# Shaping a minibinder for a clostridial protein

The target, a ribosomal protein eL8/eL30/eS12/Gadd45 domain-containing protein from Clostridia, or possibly one domain of it: MEIKNNTRLYGMLGFAMRAGRVIIGTEIVCSSMSRRGKDSPKLVLVSFTASAGTKKKVLTKSEFYHIDCIVIDIDSGELGRLLGKTYAPTVIAITDERFADEIKRAIGSDNQGGDQ

The 94-residue starting binder: MSERLKELKKKLLEDPEFREILKRQGISEENANELILDGFRVEKAMENGTPPIDLDQSPDELADIFIVAHLLAKRMPSGERIDDFIEEVEEELQ

The predicted pose of the binder on its target:
């Protein structure tokens, strides 16, 4: 499968999972958005393969709680593989601000992590 | 050790975020090379899109190593090969 996203994003997601800084699943992510502190979502990522209803729910709730939410160009099957899962999650959250910042840079509105 | 690696390490040791990590991990400045090597290896793994599977640290320690990788990447000149830095640090640890 041809993927436009850089390999750096994939490495960051895998490492965030290894470091225990990822929440997986639409229901868990949404229920966690009202929490504060070190384990609360700092960045929500939604696979483009999520249903329109799931995307709308997650984006709307993220906006209400002032949590960054990005629809990513990674299908749920591949997202599951990157996270070491045998299932295909459509929604995850990064719970660490540092990981969240670096992941956002890798995704980038101008598409350049390390554009310095 | 090359002048570029010496300068990179000097700047890293002056970074308050790096110094905080040394404190959290109980690592002296003298013993920082292993942490720096781990940081380079994480950065290389992220560049290659592979998780760093050869690190056997706790989740909190891995999160700190990720920060070190970021601090290193921020200071690396463009065009430098990360493998060259890894080789140099490995030689110092022998």
């Amino acid at each position: 499968m041809e993927i436009k996203n850089n390999t750096r994003l994939y490495g960051m997601l895998g490492f965030a999972m290894r470091a225990g800084r990822v929440i997986i699943g639409t229901e868990i992510v949404c229920s966690s958005m009202s929490r504060r502190g070190k384990d609360s979502p700092k960045l929500v990522l939604v696979s483009f393969t999520a249903s329109a209803g799931t995307k709308k729910k997650v984006l709307t709730k993220s906006e209400f709680y002032h949590i960054d939410c990005i629809v990513i160009d990674i299908d749920s099957g591949e997202l599951g593989r990157l996270l070491g899962k045998t299932y295909a999650p459509t929604v995850i959250a990064i719970t660490d601000e540092r990981f969240a910042d670096e992941i956002k840079r890798a995704i980038g509105s101008d598409n350049q992590g390390g554009d310095q | 050790m090359s002048e570029r690696l010496k300068e990179l390490k000097k700047k890293l040791l002056e970074d308050p975020e790096f110094r905080e990590i040394l404190k959290r991990q109980g690592i002296s400045e003298e013993n920082a090379n292993e942490l720096i090597l781990d940081g380079f290896r994480v950065e290389k793994a992220m560049e290659n899109g592979t998780p760093p599977i050869d690190l056997d640290q706790s989740p909190d320690e891995l999160a700190d190593i990720f920060i070190v990788a970021h601090l290193l990447a921020k200071r690396m000149p463009s065009g430098e090969r990360i493998d060259d830095f890894i080789e140099e640090v490995e030689e110092e640890l022998q």

The target's site is mostly helical, with nonpolar Met12, Phe15, Ala19 and Phe99 amid charged Arg8, Arg18, Arg21, Arg98 and Glu102. All structures and binding outcomes here are computed, not measured. Each candidate carries replacements in the parent, the best binder so far.

## 1. Positions 46 and 66

Problem: Would you expect p.Met46Ile with p.Phe66Ile to loosen the binder's hold?

Solution: No, the predicted hold is about the same, and the parent stays. Ile46 trades target Gly11 for Arg8 and Phe15, while Ile66 trades target Glu102 for Met12. Binder His70 loses its hydrogen bond to Glu102, so gains and losses may cancel.

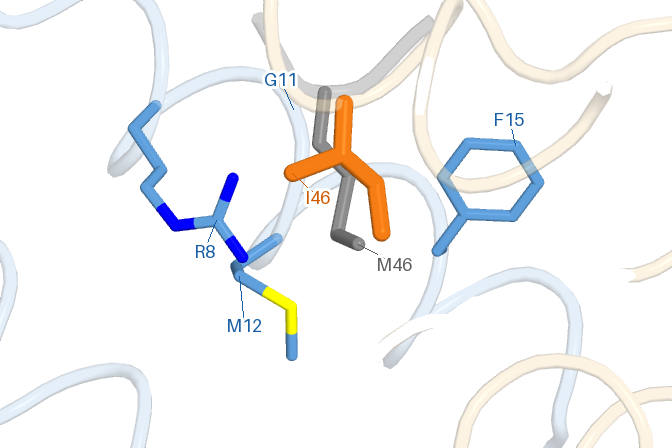
p.Met46Ile, old side chain gray and new orange, with target Arg8, Gly11, Met12 and Phe15 in blue. Throughout, dashed lines are the polar contacts of just the one model drawn; the text counts only contacts that most of the models share.

## 2. Positions 52 and 66

Problem: Would a candidate with p.Pro52Ala and p.Phe66Tyr bind less well than the parent?

Solution: Yes, it is predicted to, and is dropped. No reliable pose emerges. Tyrosine may bring an unwelcome hydroxyl toward target Phe15 and Phe99, or losing proline may slacken the binder's loop.

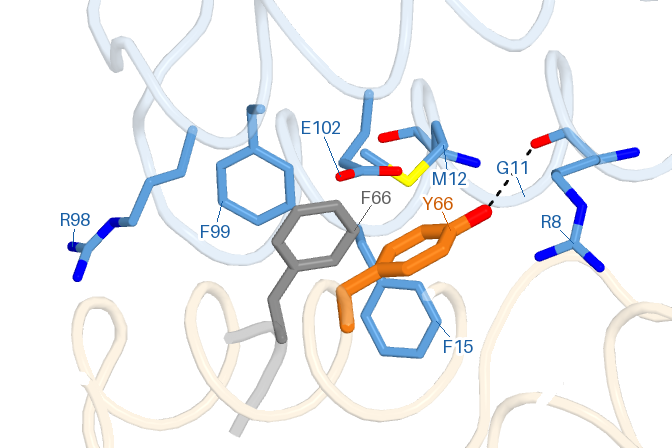
p.Phe66Tyr with target Phe15, Phe99 and Glu102.

## 3. Positions 49 and 59

Problem: Is there any binding benefit from p.Gly49Thr with p.Pro59Val?

Solution: None; the pair is a predicted liability and is discarded. The binder's placement becomes uncertain. Its loop residue Gly49 grazes target Thr7 in the parent, and Pro59 rests on target Ala19. Both may provide backbone shapes that branched residues disfavor.

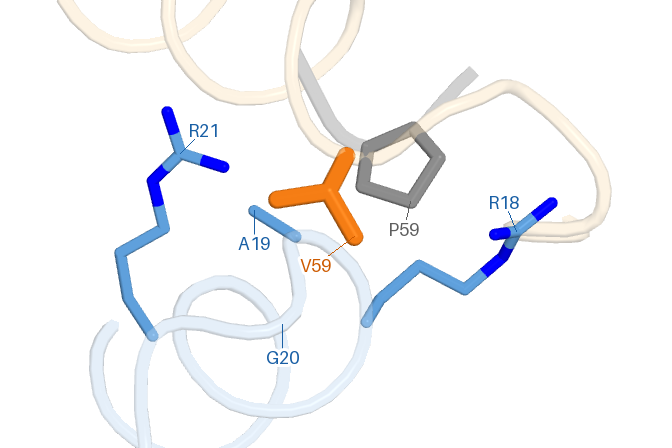
p.Pro59Val, laid onto the parent's pose, near target Arg18, Ala19 and Arg21.

## 4. Positions 63 and 66

Problem: Should p.Ala63Val with p.Phe66Met loosen the hold?

Solution: Yes, the modelled hold loosens, so the parent remains. There is no dependable pose to inspect. Valine could crowd target Ala19, Arg21 and Phe99, which alanine only brushes, or flexible methionine could fit poorly against target Phe15.

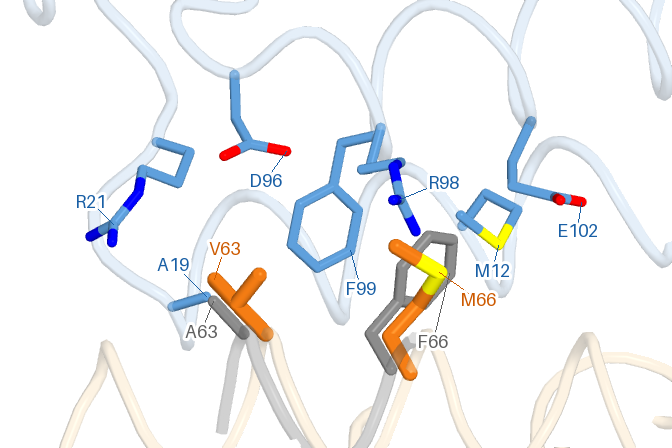
p.Phe66Met and p.Ala63Val with target Ala19, Arg21 and Phe99.

## 5. Positions 66, 70 and 87

Problem: Would combining p.Phe66Ile, p.His70Leu and p.Glu87Lys make binding poorer?

Solution: No, predicted binding is far better, and this becomes the parent. In helix 4, Ile66 lies against target Met12, Phe15 and Phe99. Leu70 gives up histidine's hydrogen bond to target Glu102 but still packs there. Position 87 makes no lasting contact before or after. Aliphatic side chains may suit this largely greasy patch, though no single replacement can be credited.

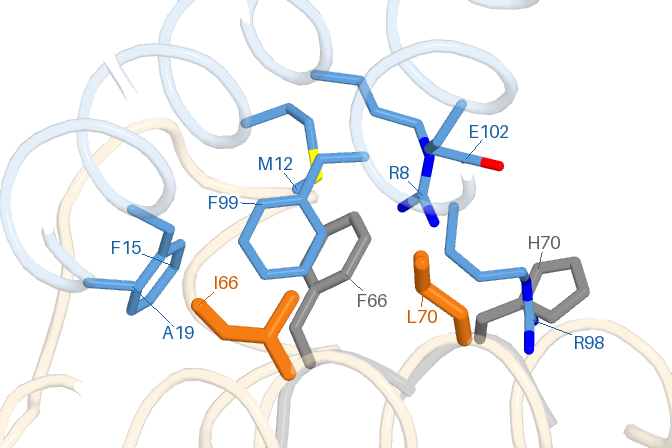
p.Phe66Ile and p.His70Leu with target Met12, Phe15, Phe99 and Glu102.

## 6. Position 46

Problem: Does p.Met46Ile alone now offer any benefit?

Solution: Yes, a predicted benefit, and it is carried forward. Ile46, in helix 3, keeps target Met12 and Phe15 and adds Arg8 and Gly11. Met12 also exchanges binder Ile66 for Leu70. The stiffer, branched side chain plausibly fills the space beside the target's glycine better.

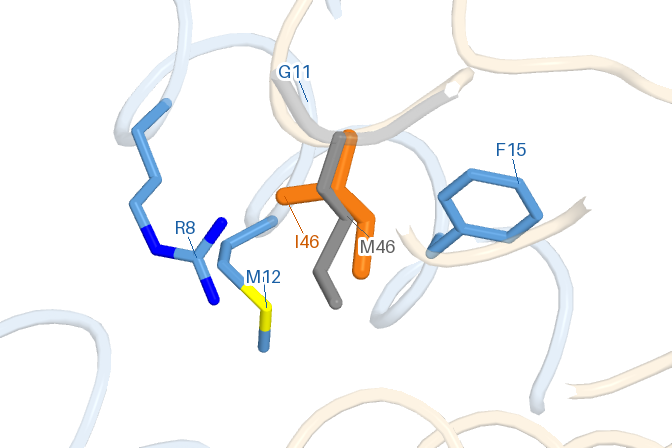
p.Met46Ile with target Arg8, Gly11, Met12 and Phe15.

## 7. Position 55

Problem: Would you expect p.Leu55Val to weaken the grip?

Solution: No, the computed grip barely changes, and the parent stands. This loop residue loses its backbone hydrogen bond to target Arg18, and binder Glu47 loses its salt bridge to target Arg8. Neither seems essential here.

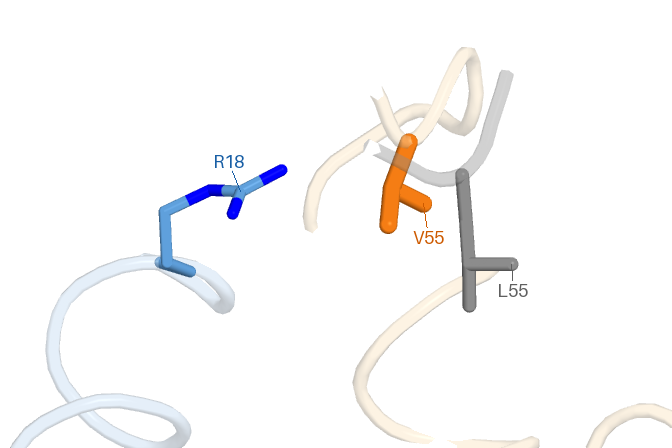
p.Leu55Val beside target Arg18.

## 8. Positions 47, 54 and 73

Problem: Would a candidate bearing p.Glu47His, p.Asp54Gln and p.Ala73Asp bind less well?

Solution: Yes, less well by prediction, so it is set aside. His47 loses glutamate's salt bridge to target Arg8 and backbone hydrogen bond to Thr7. Position 54 remains out of steady contact, and position 73 stops brushing Arg8. Since candidate 7 tolerates losing that bridge, its loss is probably not the whole explanation.

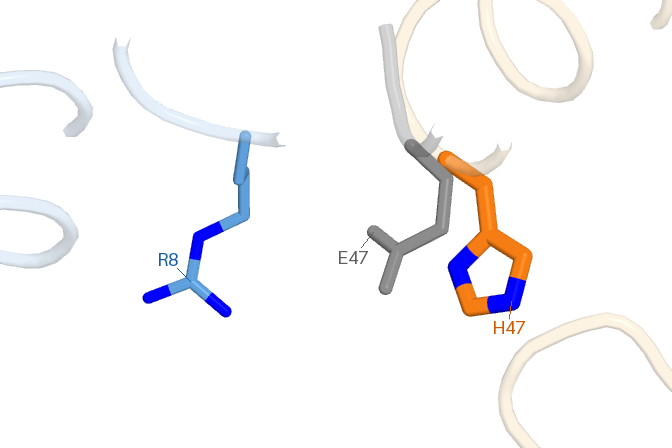
p.Glu47His beside target Arg8.

## 9. Positions 60, 66 and 70

Problem: Is anything gained from p.Asp60Glu, p.Ile66Phe and p.Leu70His?

Solution: No, they are a severe predicted liability and are not kept. No convincing pose forms. Restoring the ring side chains may undo candidate 5's gain, while the longer glutamate could disturb Asp60's salt bridge with target Arg21.

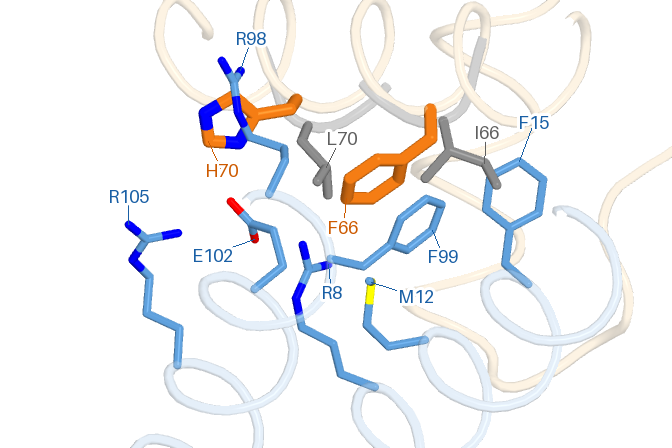
p.Ile66Phe and p.Leu70His with target Met12, Phe15, Phe99 and Glu102.

## 10. Positions 43 and 51

Problem: Might p.Glu43Val with p.Pro51Ser loosen the hold?

Solution: Yes, the predicted hold loosens greatly, and the parent stays. Uncharged Val43 cannot keep the salt bridge to target Arg8. Ser51 retains proline's contact with target Phe15 and adds Gly14. The missing charge is a likely cause, though a floppier loop could contribute.

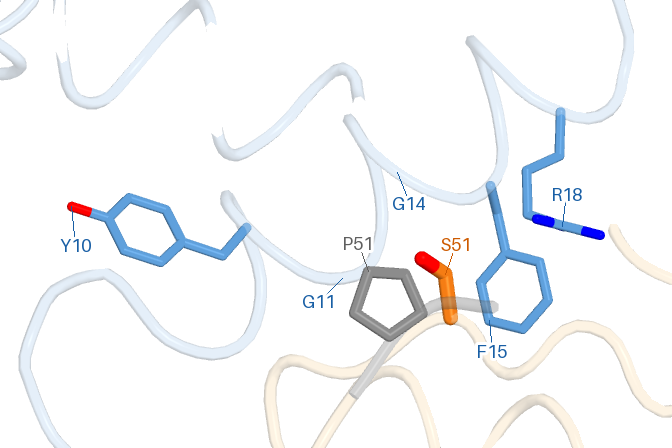
p.Pro51Ser with target Gly14 and Phe15.

## 11. Positions 42, 43 and 45

Problem: Would p.Val42Ile, p.Glu43Leu and p.Ala45Gly together bind less well?

Solution: Yes, far less well in the model, and they are discarded. Ile42 still meets target Phe15, but Gly45 hardly does, and binder Leu62 loses it. Position 43 again forfeits its bridge to target Arg8, strengthening the case for an acid there. Glycine may also destabilize helix 3.

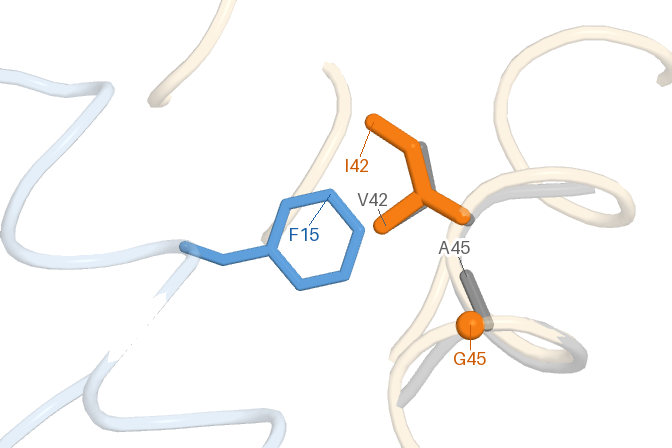
p.Val42Ile and p.Ala45Gly around target Phe15.

## 12. Positions 17 and 45

Problem: Any binding benefit from p.Glu17Asp with p.Ala45Lys?

Solution: Yes, a benefit is predicted, making this the new parent. Asp17, in helix 2, preserves the salt bridge to target Arg98. Lys45 packs against target Phe15 as alanine did, presumably through its hydrocarbon stem. The gain may come from the binder's loop: Pro52 picks up target Gly14, Leu55 reaches Phe15, and Gln57 makes a backbone hydrogen bond to Arg18. Which replacement is responsible is unresolved.

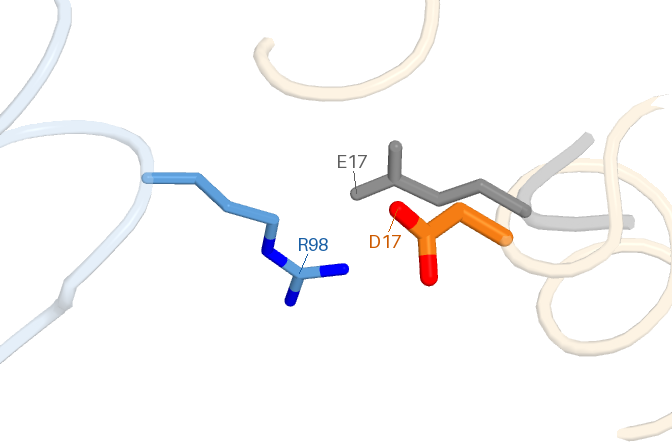
p.Glu17Asp beside target Arg98.

## 13. Position 49

Problem: Would you expect p.Gly49Lys to relax the binder's grip?

Solution: Yes, the computed grip weakens sharply, so glycine stays. Its light touch on target Thr7 and Gly11 disappears as the binder shifts, breaking the contacts of binder Glu47 with target Arg8 and binder Ile67 with target Phe99. This loop may need glycine's smallness or backbone freedom, consistent with candidate 3.

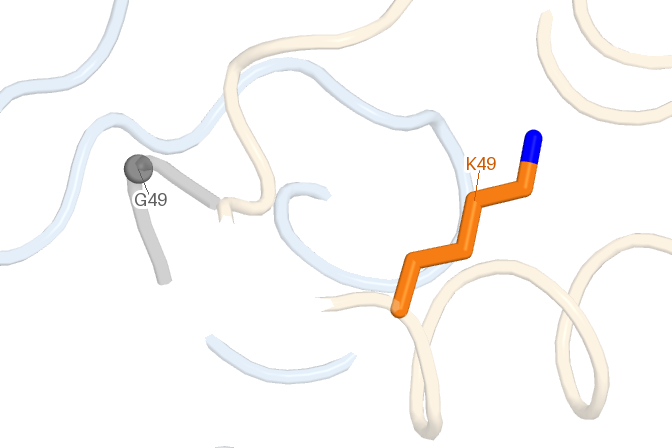
p.Gly49Lys, with the parent laid onto the new pose and no target residue near enough to draw.

## 14. Positions 63 and 70

Problem: Would a candidate with p.Ala63Glu and p.Leu70His trail the parent?

Solution: Yes, it is predicted to bind far worse and is dropped. Its pose is unreliable. Glutamate may be too bulky beside target Ala19 and Phe99, and histidine may replace leucine poorly against target Met12.

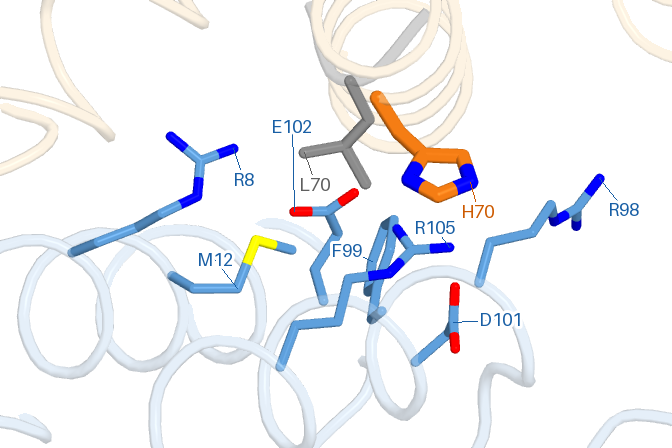
p.Leu70His with target Met12, Phe99 and Glu102.

## 15. Position 48

Problem: Does p.Asn48Lys bring any benefit?

Solution: Neither benefit nor harm is predicted, and the parent is retained. Both side chains merely skim target Thr7 from the end of helix 3, suggesting a tolerant edge position.

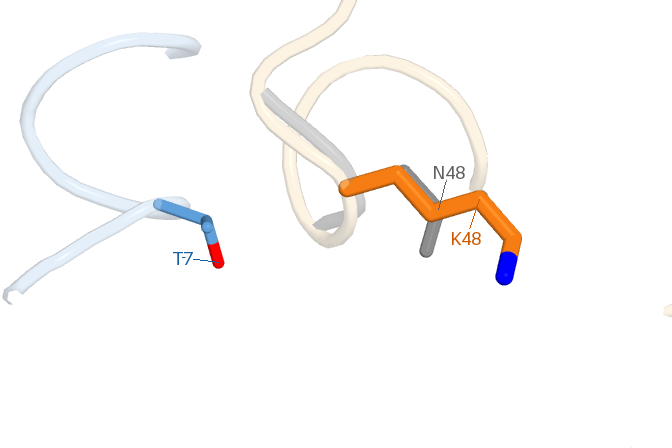
p.Asn48Lys beside target Thr7.

## 16. Positions 43, 46 and 66

Problem: Should p.Glu43Leu, p.Ile46Lys and p.Ile66Thr loosen the hold?

Solution: Yes, the modelled hold is far looser, and the candidate is discarded. No trustworthy pose remains. Removing an acid and adding a base near target Arg8, while putting polar threonine against target Phe15 and Phe99, could each contribute.

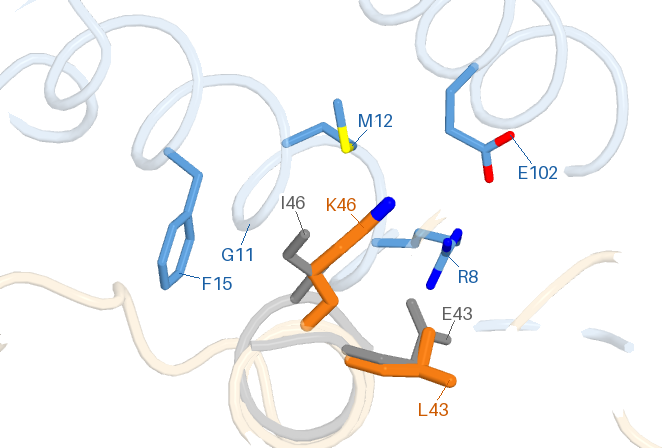
p.Ile46Lys and p.Glu43Leu, laid onto the parent's pose, with target Arg8, Met12 and Phe15.

## What the target wants

Candidate 12 is the overall best, with a confidently modelled interface and far better predicted binding than the start. It carries p.Glu17Asp, p.Ala45Lys, p.Met46Ile, p.Phe66Ile, p.His70Leu and p.Glu87Lys.

Its sequence: MSERLKELKKKLLEDPDFREILKRQGISEENANELILDGFRVEKKIENGTPPIDLDQSPDELADIIIVALLLAKRMPSGERIDDFIKEVEEELQ

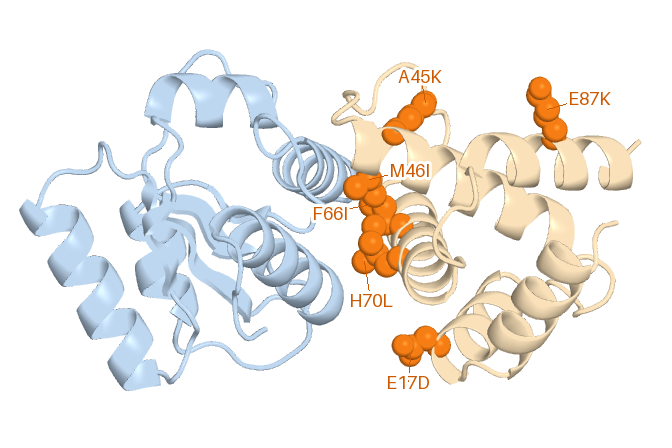
The final complex, target pale blue and binder pale orange, with side chains that differ from the start as orange spheres.

The predictions favor an aliphatic core of binder Val42, Ile46, Leu62, Ile66, Ile67 and Leu70 over target Met12, Phe15 and Phe99, with Lys45 also against Phe15. Around it, they favor acids facing the target's arginines: binder Glu43 and Glu47 at Arg8, Asp60 at Arg21 and Asp17 at Arg98. The binder's loop, through Pro52, Leu55 and Gln57, lies along target Arg18.

They argue against replacing binder Gly49. Less directly, because these replacements come in combinations, they disfavor removing the acid at 43, enlarging Ala63, restoring histidine at 70 and placing polar side chains at 46 or 66.